# Tuning a minibinder against a NADAR family protein

The target is a NADAR family protein from Mesorhizobium, possibly a single domain of it. The site is a patch of helices and loops combining aromatic, aliphatic and charged side chains, faced by two helices of a 79-residue minibinder. All structures and binding effects here are model predictions, and experiments might show otherwise.

Target sequence: MEFFVTDVGQEIRFYRASEKPYGAFSNLFRREIEFEGERFATSEHAYQAGKARKPEVKAWLMAAPSPALLAMAAHGLYYWDVSPGWSRTKFDRMRCVLRAKFTQHEDLRELLVSTGSARLIETATVDNEVNRLWGEVNGQGRNMLGELLMELRAKLQNDDVSKAA

Starting binder: QEEREEELRELLEDLRSHRDFLKEDFVEDAEDEMEDEREERDEEFSPSERRERREEYLKWIDRYFDREFDEIYEDFLRR

Structure prediction before any mutation:
Amino acid sequence: MEFFVTDVGQEIRFYRASEKPYGAFSNLFRREIEFEGERFATSEHAYQAGKARKPEVKAWLMAAPSPALLAMAAHGLYYWDVSPGWSRTKFDRMRCVLRAKFTQHEDLRELLVSTGSARLIETATVDNEVNRLWGEVNGQGRNMLGELLMELRAKLQNDDVSKAA
Amino acid sequence: QEEREEELRELLEDLRSHRDFLKEDFVEDAEDEMEDEREERDEEFSPSERRERREEYLKWIDRYFDREFDEIYEDFLRR
């Protein structure tokens, strides 16, 4: 046994939305949210709705047969179909979408808070730029989805402490 | 003009390649989605249901690219 990382709790890795219980952290998990005055079947839908520059492209994306196909289609949009400044605003949008998801559904809120201080990691199998940005592939990646989930968890935990006082 | 026509040709080739790539990937995702629904419905999909789902996915992909082809071509003719 080598050195332990004593300041990091356990790891929780998730990938498929169908996995129990932590598949609920996937943006592809089917749970309706209200965001920006619209209802979306998943957080992925709410997120990608902001990427589409044109109403027709947004409608096309929202008509995808599945959340996974939506994500793939949105990834492949040509630059003329992408909202200006998307590369700068997408993380803030994801942050807001996740807040909506986990505050509108008490069971999801409780699940997220219940993970304590564990490191949350979206683990993908296909190695590409999107998966390395939002998660990890073979232990490599920025894990931005996990980072934003942990950021939100900390805020929700602080709210719980304040209410109990 | 000659340079414009070459740029158009290259763009159209890229769109066709991208469409074909998505159609290949979408077939795999369609199978995964049907597997997830099979668990929920507790029944196998029939061969005709599987064909219908695949056709739905392919038509959805075609709607985007058909629109992009038309817009690119119209822009080319205007200029």
């Amino acid at each position: 046994m080598e050195f332990f990382v004593t300041d990091v709790g356990q790891e929780i890795r998730f990938y498929r939305a169908s996995e129990k219980p932590y598949g609920a952290f996937s943006n592809l998990f089917r749970r309706e949210i209200e965001f920006e005055g619209e209802r979306f079947a998943t957080s992925e839908h709410a997120y990608q709705a902001g990427k589409a520059r044109k109403p027709e492209v947004k409608a096309w994306l929202m008509a995808a047969p599945s959340p996974a196909l939506l994500a793939m289609a949105a990834h492949g949009l040509y630059y003329w179909d992408v909202s200006p400044g998307w590369s700068r605003t997408k993380f803030d949008r994801m942050r807001c979408v996740l807040r909506a998801k986990f505050t509108q559904h008490e069971d999801l809120r409780e699940l997220l808070v219940s993970t304590g201080s564990a490191r949350l990691i979206e683990t993908a199998t296909v190695d590409n730029e999107v998966n390395r940005l939002w998660g990890e592939v073979n232990g490599q990646g920025r894990n931005m989805l996990g980072e934003l989930l942990m950021e939100l968890r900390a805020k929700l935990q602080n709210d719980d402490v304040s209410k109990a006082a | 003009q000659e340079e414009r026509e070459e740029e158009l040709r290259e763009l159209l080739e890229d769109l066709r390649s991208h469409r074909d790539f998505l159609k290949e990937d979408f077939v795999e995702d369609a199978e995964d989605e049907m597997e997830d629904e099979r668990e929920e419905r507790d029944e196998e999909f029939s061969p005709s249901e599987r064909r219908e789902r695949r056709e739905e996915y392919l038509k959805w992909i075609d709607r985007y690219f058909d629109r992009e082809f038309d817009e690119i071509y119209e822009d080319f003719l205007r200029r």

Each mutant carries one substitution in the binder and is compared with the parent sequence, the best design so far.

## 1. Leucine 11 to methionine

In the binder's first helix, Leu11 rests against target Trp80. The predicted verdict on methionine is detrimental. Met11 keeps that contact, so the cause is unclear, though a more flexible chain may cost more to hold in place.

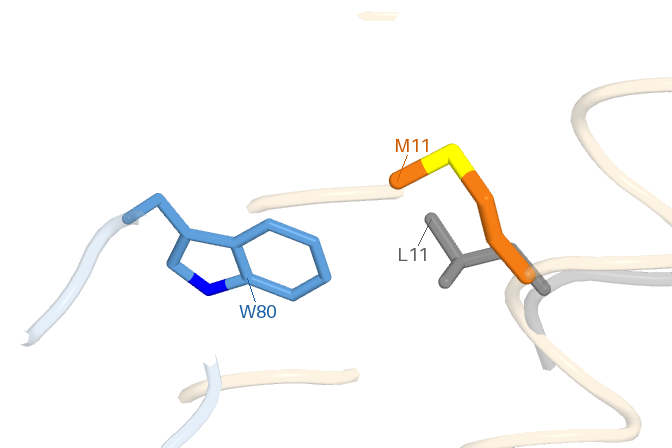
Leucine 11 to methionine beside target Trp80, with the old side chain gray, the new one orange and target residues blue. Each close-up shows one of several predicted models, with close polar atoms joined by dashes; only those that persist from model to model count as bonds in the text.

## 2. Leucine 15 to glutamine

One turn along, Leu15 lies against target Tyr78. The glutamine mutant is predicted to bind less strongly. Gln15 only grazes the ring, and hydrogen bonds nearby rearrange. A polar amide seems a poor replacement for this hydrophobic contact.

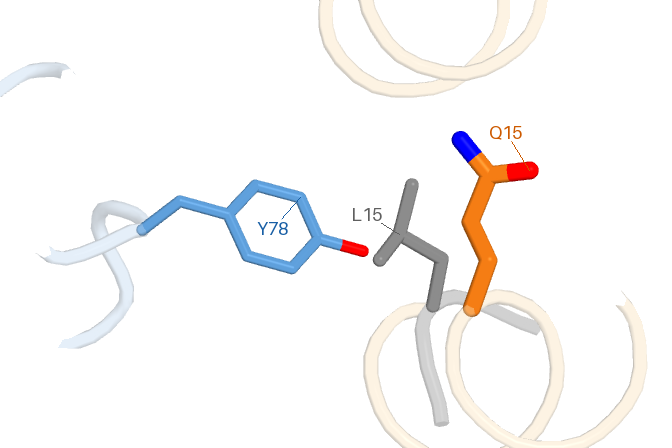
Leucine 15 to glutamine, with target Tyr78.

## 3. Aspartate 36 to asparagine

Asp36, late in the first helix, has no lasting contact with the target. In our computational screen, asparagine is predicted to leave binding about the same. Asn36 finds no partner either, which may explain why losing the charge matters little.

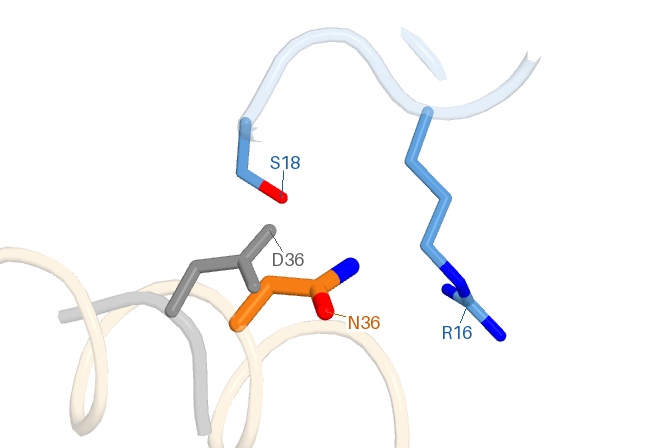
Aspartate 36 to asparagine, with target Arg16 and Ser18.

## 4. Arginine 67 to lysine

On the second helix, Arg67 leans on target Glu56 and forms a salt bridge with it. The predicted outlook for lysine is negative. Lys67 still touches Glu56 but loses the bridge, suggesting that arginine's reach and broad guanidinium group matter beyond its charge.

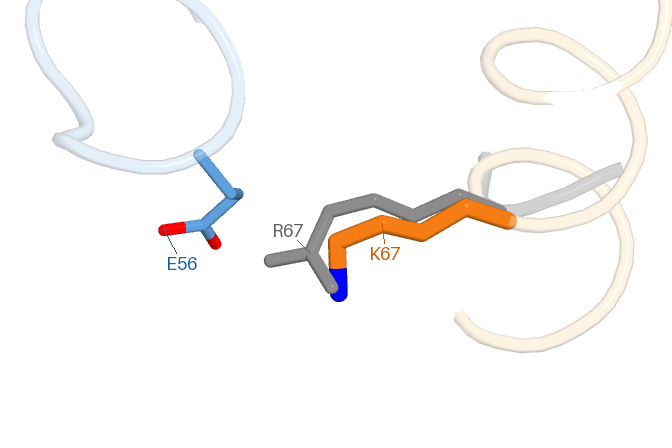
Arginine 67 to lysine, with target Glu56.

## 5. Aspartate 29 to lysine

Asp29, in the first helix, touches target Leu69. Lysine earns a predicted verdict of beneficial, and this mutant becomes the parent sequence. Lys29 reaches both Leu69 and Met72 of the target, and its long hydrocarbon stem probably suits them better than a short carboxylate does. Nearby, binder Phe26 gains contact with target Ala73, while binder Glu33 trades a salt bridge to target Arg30 for a hydrogen bond to target Ser66.

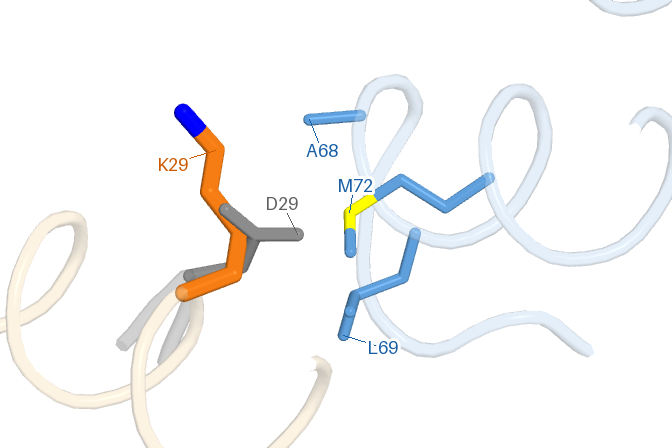
Aspartate 29 to lysine, with target Ala68, Leu69 and Met72.

## 6. Glutamate 71 to arginine

Glu71, in the second helix, forms a salt bridge with target Lys54. The arginine mutant is expected to bind more weakly. Arg71 puts a positive charge beside that lysine, so repulsion is a likely cause. Binder Tyr64 also loses some packing.

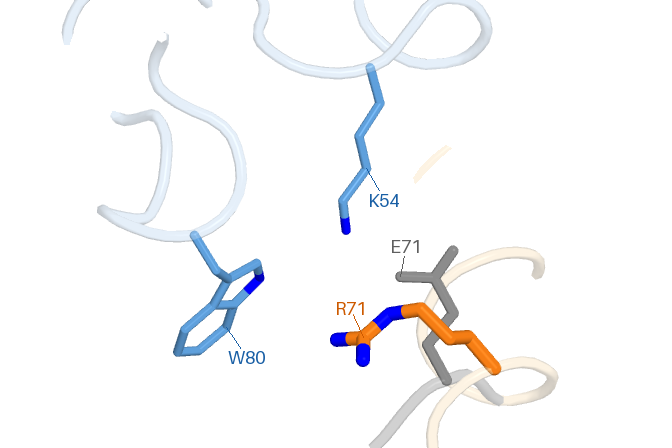
Glutamate 71 to arginine, with target Lys54 and Trp80.

## 7. Aspartate 14 to serine

Asp14, in the first helix, hydrogen-bonds to target Tyr78. The computation predicts essentially unchanged binding with serine, and the parent sequence stays. Ser14 makes no persistent contact, but binder Leu15 gains a backbone hydrogen bond to Tyr78 and touches target Trp80, perhaps compensating.

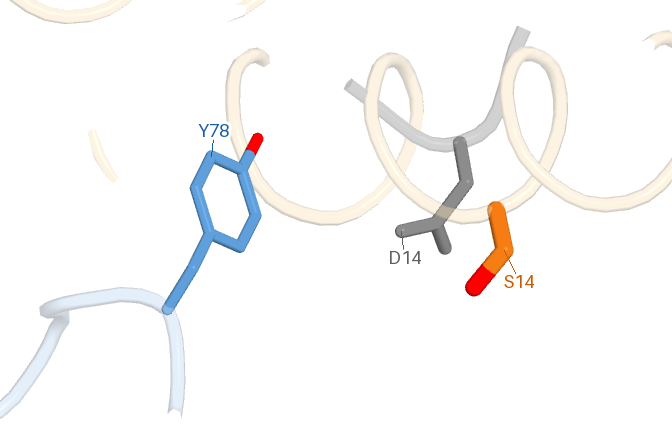
Aspartate 14 to serine, with target Tyr78.

## 8. Histidine 18 to tyrosine

His18, a turn further on, sits against target Tyr78. With tyrosine, the modelled outlook is strongly negative. Tyr18 keeps that contact and hydrogen-bonds to the backbone of target Gly76. However, binder Asp14 loses its hydrogen bond, and binder Tyr64 loses packing against target Leu77 and Asp81. The larger ring may unsettle its neighbors.

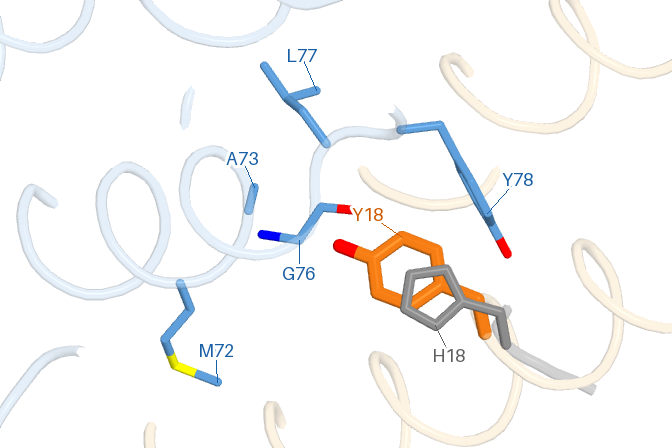
Histidine 18 to tyrosine, with target Gly76, Leu77 and Tyr78 among the residues drawn.

## 9. Tyrosine 64 to aspartate

From the second helix, Tyr64 contacts target Trp60, Leu77, Tyr78 and Asp81, hydrogen-bonding to Asp81 and to the Tyr78 backbone. The predicted verdict on aspartate is severely detrimental. No reliable bound arrangement emerges, so there are no new contacts to inspect. Plausibly, a short acid leaves the space unfilled and repels Asp81.

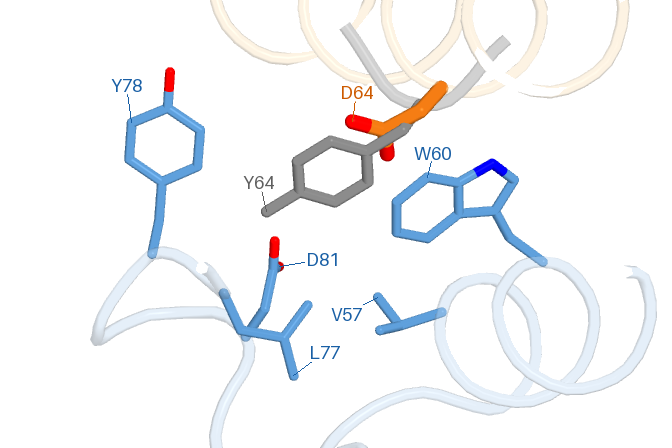
Tyrosine 64 to aspartate, with target Val57, Trp60, Leu77, Tyr78 and Asp81.

## 10. Tyrosine 64 to isoleucine

Isoleucine replaces the same ring, which lies against target Trp60 and Leu77. This mutant is predicted to bind far less strongly, and its placement on the target is also uncertain. Hydrophobicity alone appears insufficient, as isoleucine has neither tyrosine's flat shape nor its hydroxyl.

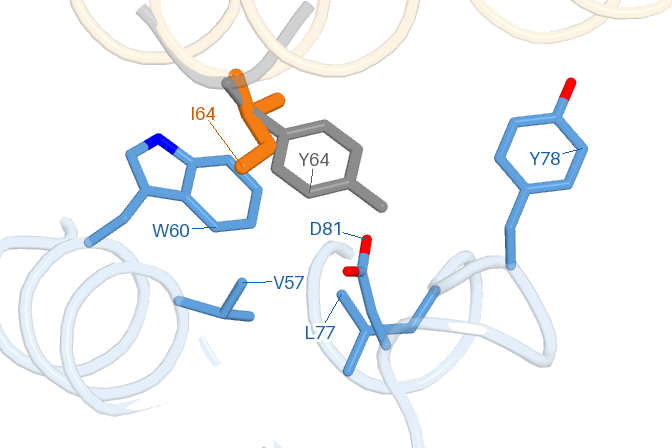
Tyrosine 64 to isoleucine, with target Val57, Trp60, Leu77, Tyr78 and Asp81.

## 11. Leucine 15 to glutamate

Leu15 covers part of target Tyr78. In our screen, glutamate is predicted to weaken binding. Glu15 hardly meets the ring, and binder Asp14 loses its hydrogen bond to it. New contacts from the second helix evidently do not compensate. As with glutamine, the likely problem is a polar group where a hydrophobic one fits.

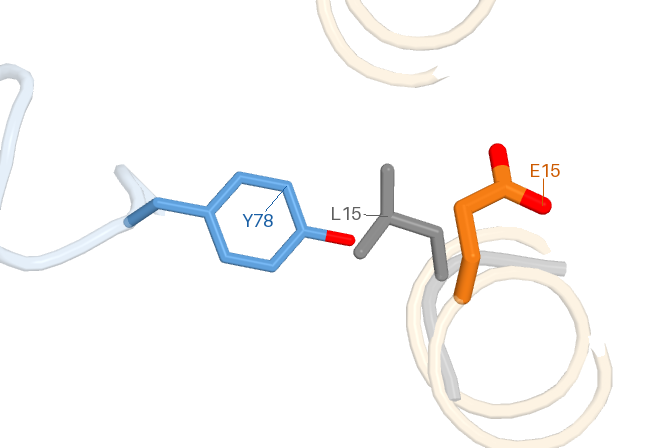
Leucine 15 to glutamate, with target Tyr78.

## 12. Tyrosine 64 to phenylalanine

This substitution removes only the hydroxyl from Tyr64, the residue that hydrogen-bonds to target Asp81 and the Tyr78 backbone. The predicted outlook is strongly negative. Phe64 still packs against target Trp60 and Leu77, but both hydrogen bonds vanish. The ring seems enough to hold a position on the target, with the hydroxyl supplying much of the residue's value.

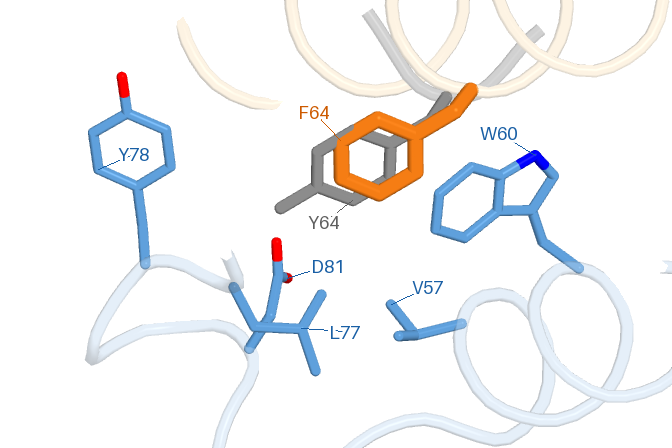
Tyrosine 64 to phenylalanine, with target Val57, Trp60, Leu77, Tyr78 and Asp81.

## 13. Glutamate 68 to arginine

Glu68, in the second helix, hydrogen-bonds to target Trp80 while sitting near the like-charged target Asp81. Arginine's computed verdict is highly detrimental. Arg68 forms a salt bridge with Asp81 and touches Trp80, but it loses the hydrogen bond and approaches positive target Lys54. Those costs apparently outweigh the new charge pair.

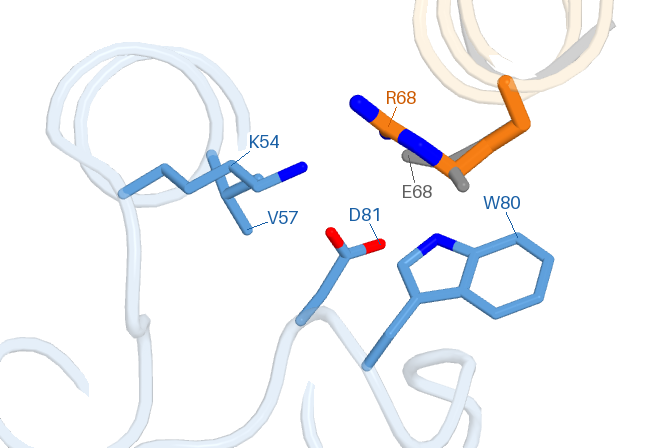
Glutamate 68 to arginine, with target Lys54, Val57, Trp80 and Asp81.

## 14. Tyrosine 64 to arginine

Here arginine replaces the tyrosine that spans target Trp60, Leu77, Tyr78 and Asp81. The mutant is expected to bind much more weakly, and the model settles on no dependable pose. Although arginine could in principle pair with Asp81, a flexible, charged chain presumably cannot reproduce the ring's packing.

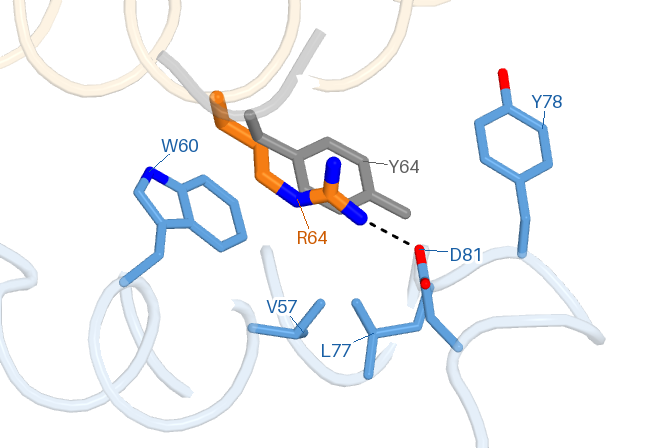
Tyrosine 64 to arginine, with target Val57, Trp60, Leu77, Tyr78 and Asp81.

## 15. Glutamate 40 to aspartate

Glu40, toward the end of the first helix, makes no consistent contact with the target. The screen predicts little change in binding with aspartate. Asp40 is equally unengaged, so shortening the side chain probably disturbs nothing at the interface.

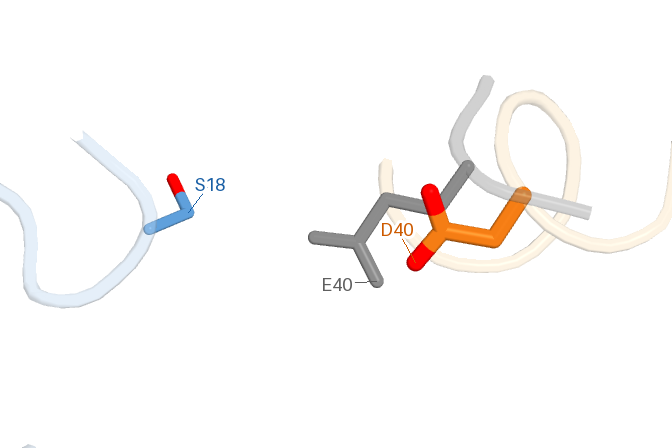
Glutamate 40 to aspartate, with target Ser18.

## 16. Glutamate 71 to methionine

Glu71 pairs with target Lys54. The predicted outlook for methionine is neutral, so the parent sequence is retained. Met71 gives up the salt bridge and settles against target Trp80, perhaps an even trade. This suggests that arginine's difficulty here lies more in its positive charge than in the missing bridge.

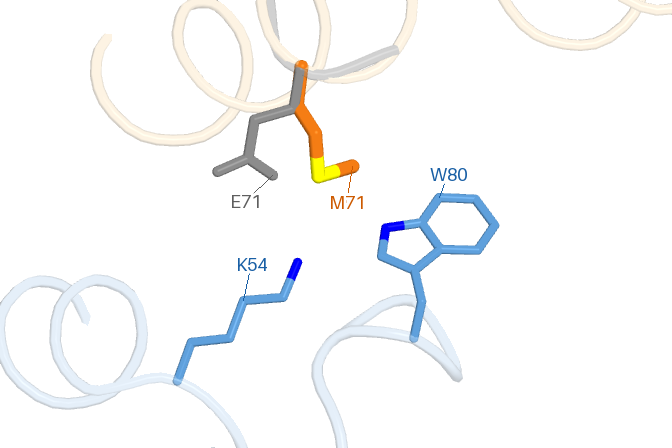
Glutamate 71 to methionine, with target Lys54 and Trp80.

## 17. Tryptophan 60 to phenylalanine

Binder Trp60, in the second helix, contacts target Trp60, Ala63, Ala64, Pro65, Leu69 and Ala73. It hydrogen-bonds to the target tryptophan through both backbone and side chain. The predicted verdict on phenylalanine is beneficial, making this mutant the parent sequence. Phe60 loses the side-chain hydrogen bond and the Leu69 contact but keeps the rest. The contacts do not explain the gain, though a smaller ring may fit more comfortably.

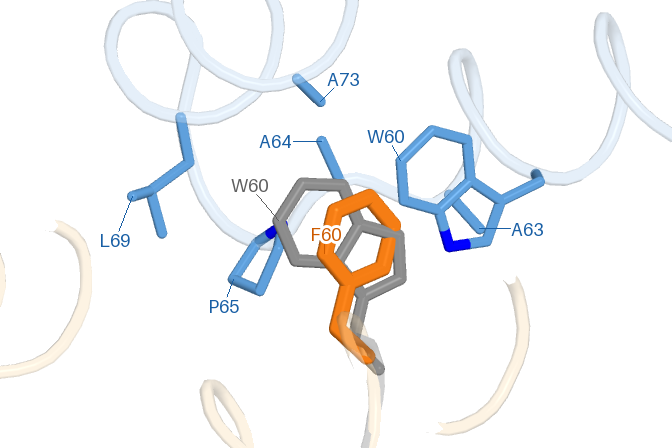
Tryptophan 60 to phenylalanine, with target Trp60, Ala63, Ala64, Pro65, Leu69 and Ala73.

## What this target wants

The best design combines aspartate 29 to lysine with tryptophan 60 to phenylalanine. It is predicted to bind far better than the starting binder, with a confidently modelled interface.

Final binder: QEEREEELRELLEDLRSHRDFLKEDFVEKAEDEMEDEREERDEEFSPSERRERREEYLKFIDRYFDREFDEIYEDFLRR

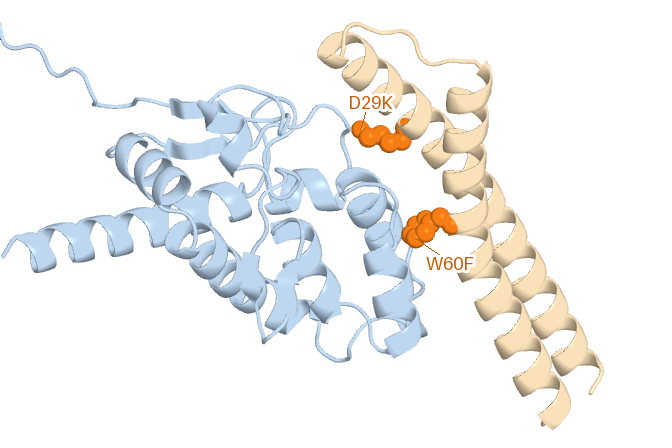
The final complex, with the target pale blue, the binder pale orange and the substituted side chains, Lys29 and Phe60, as orange spheres.

The predictions favor an aromatic center on the binder's second helix. Position 64 needs tyrosine, with its ring against target Trp60 and Leu77 and its hydroxyl available to Asp81. Position 60 prefers phenylalanine to tryptophan. Around them, the models favor Arg67 facing target Glu56 and Glu68 hydrogen-bonding to target Trp80, while position 71 accepts glutamate or methionine.

On the first helix, they favor leucine at 11 and 15 and histidine at 18, along the target loop containing Tyr78, and a long Lys29 across target Leu69 and Met72. Positions 14, 36 and 40 tolerate the modest changes tried.

The predictions argue against polar replacements at 15, a larger ring at 18, lysine at 67, arginine at 68 or 71 near target Lys54, and every tested replacement for binder Tyr64.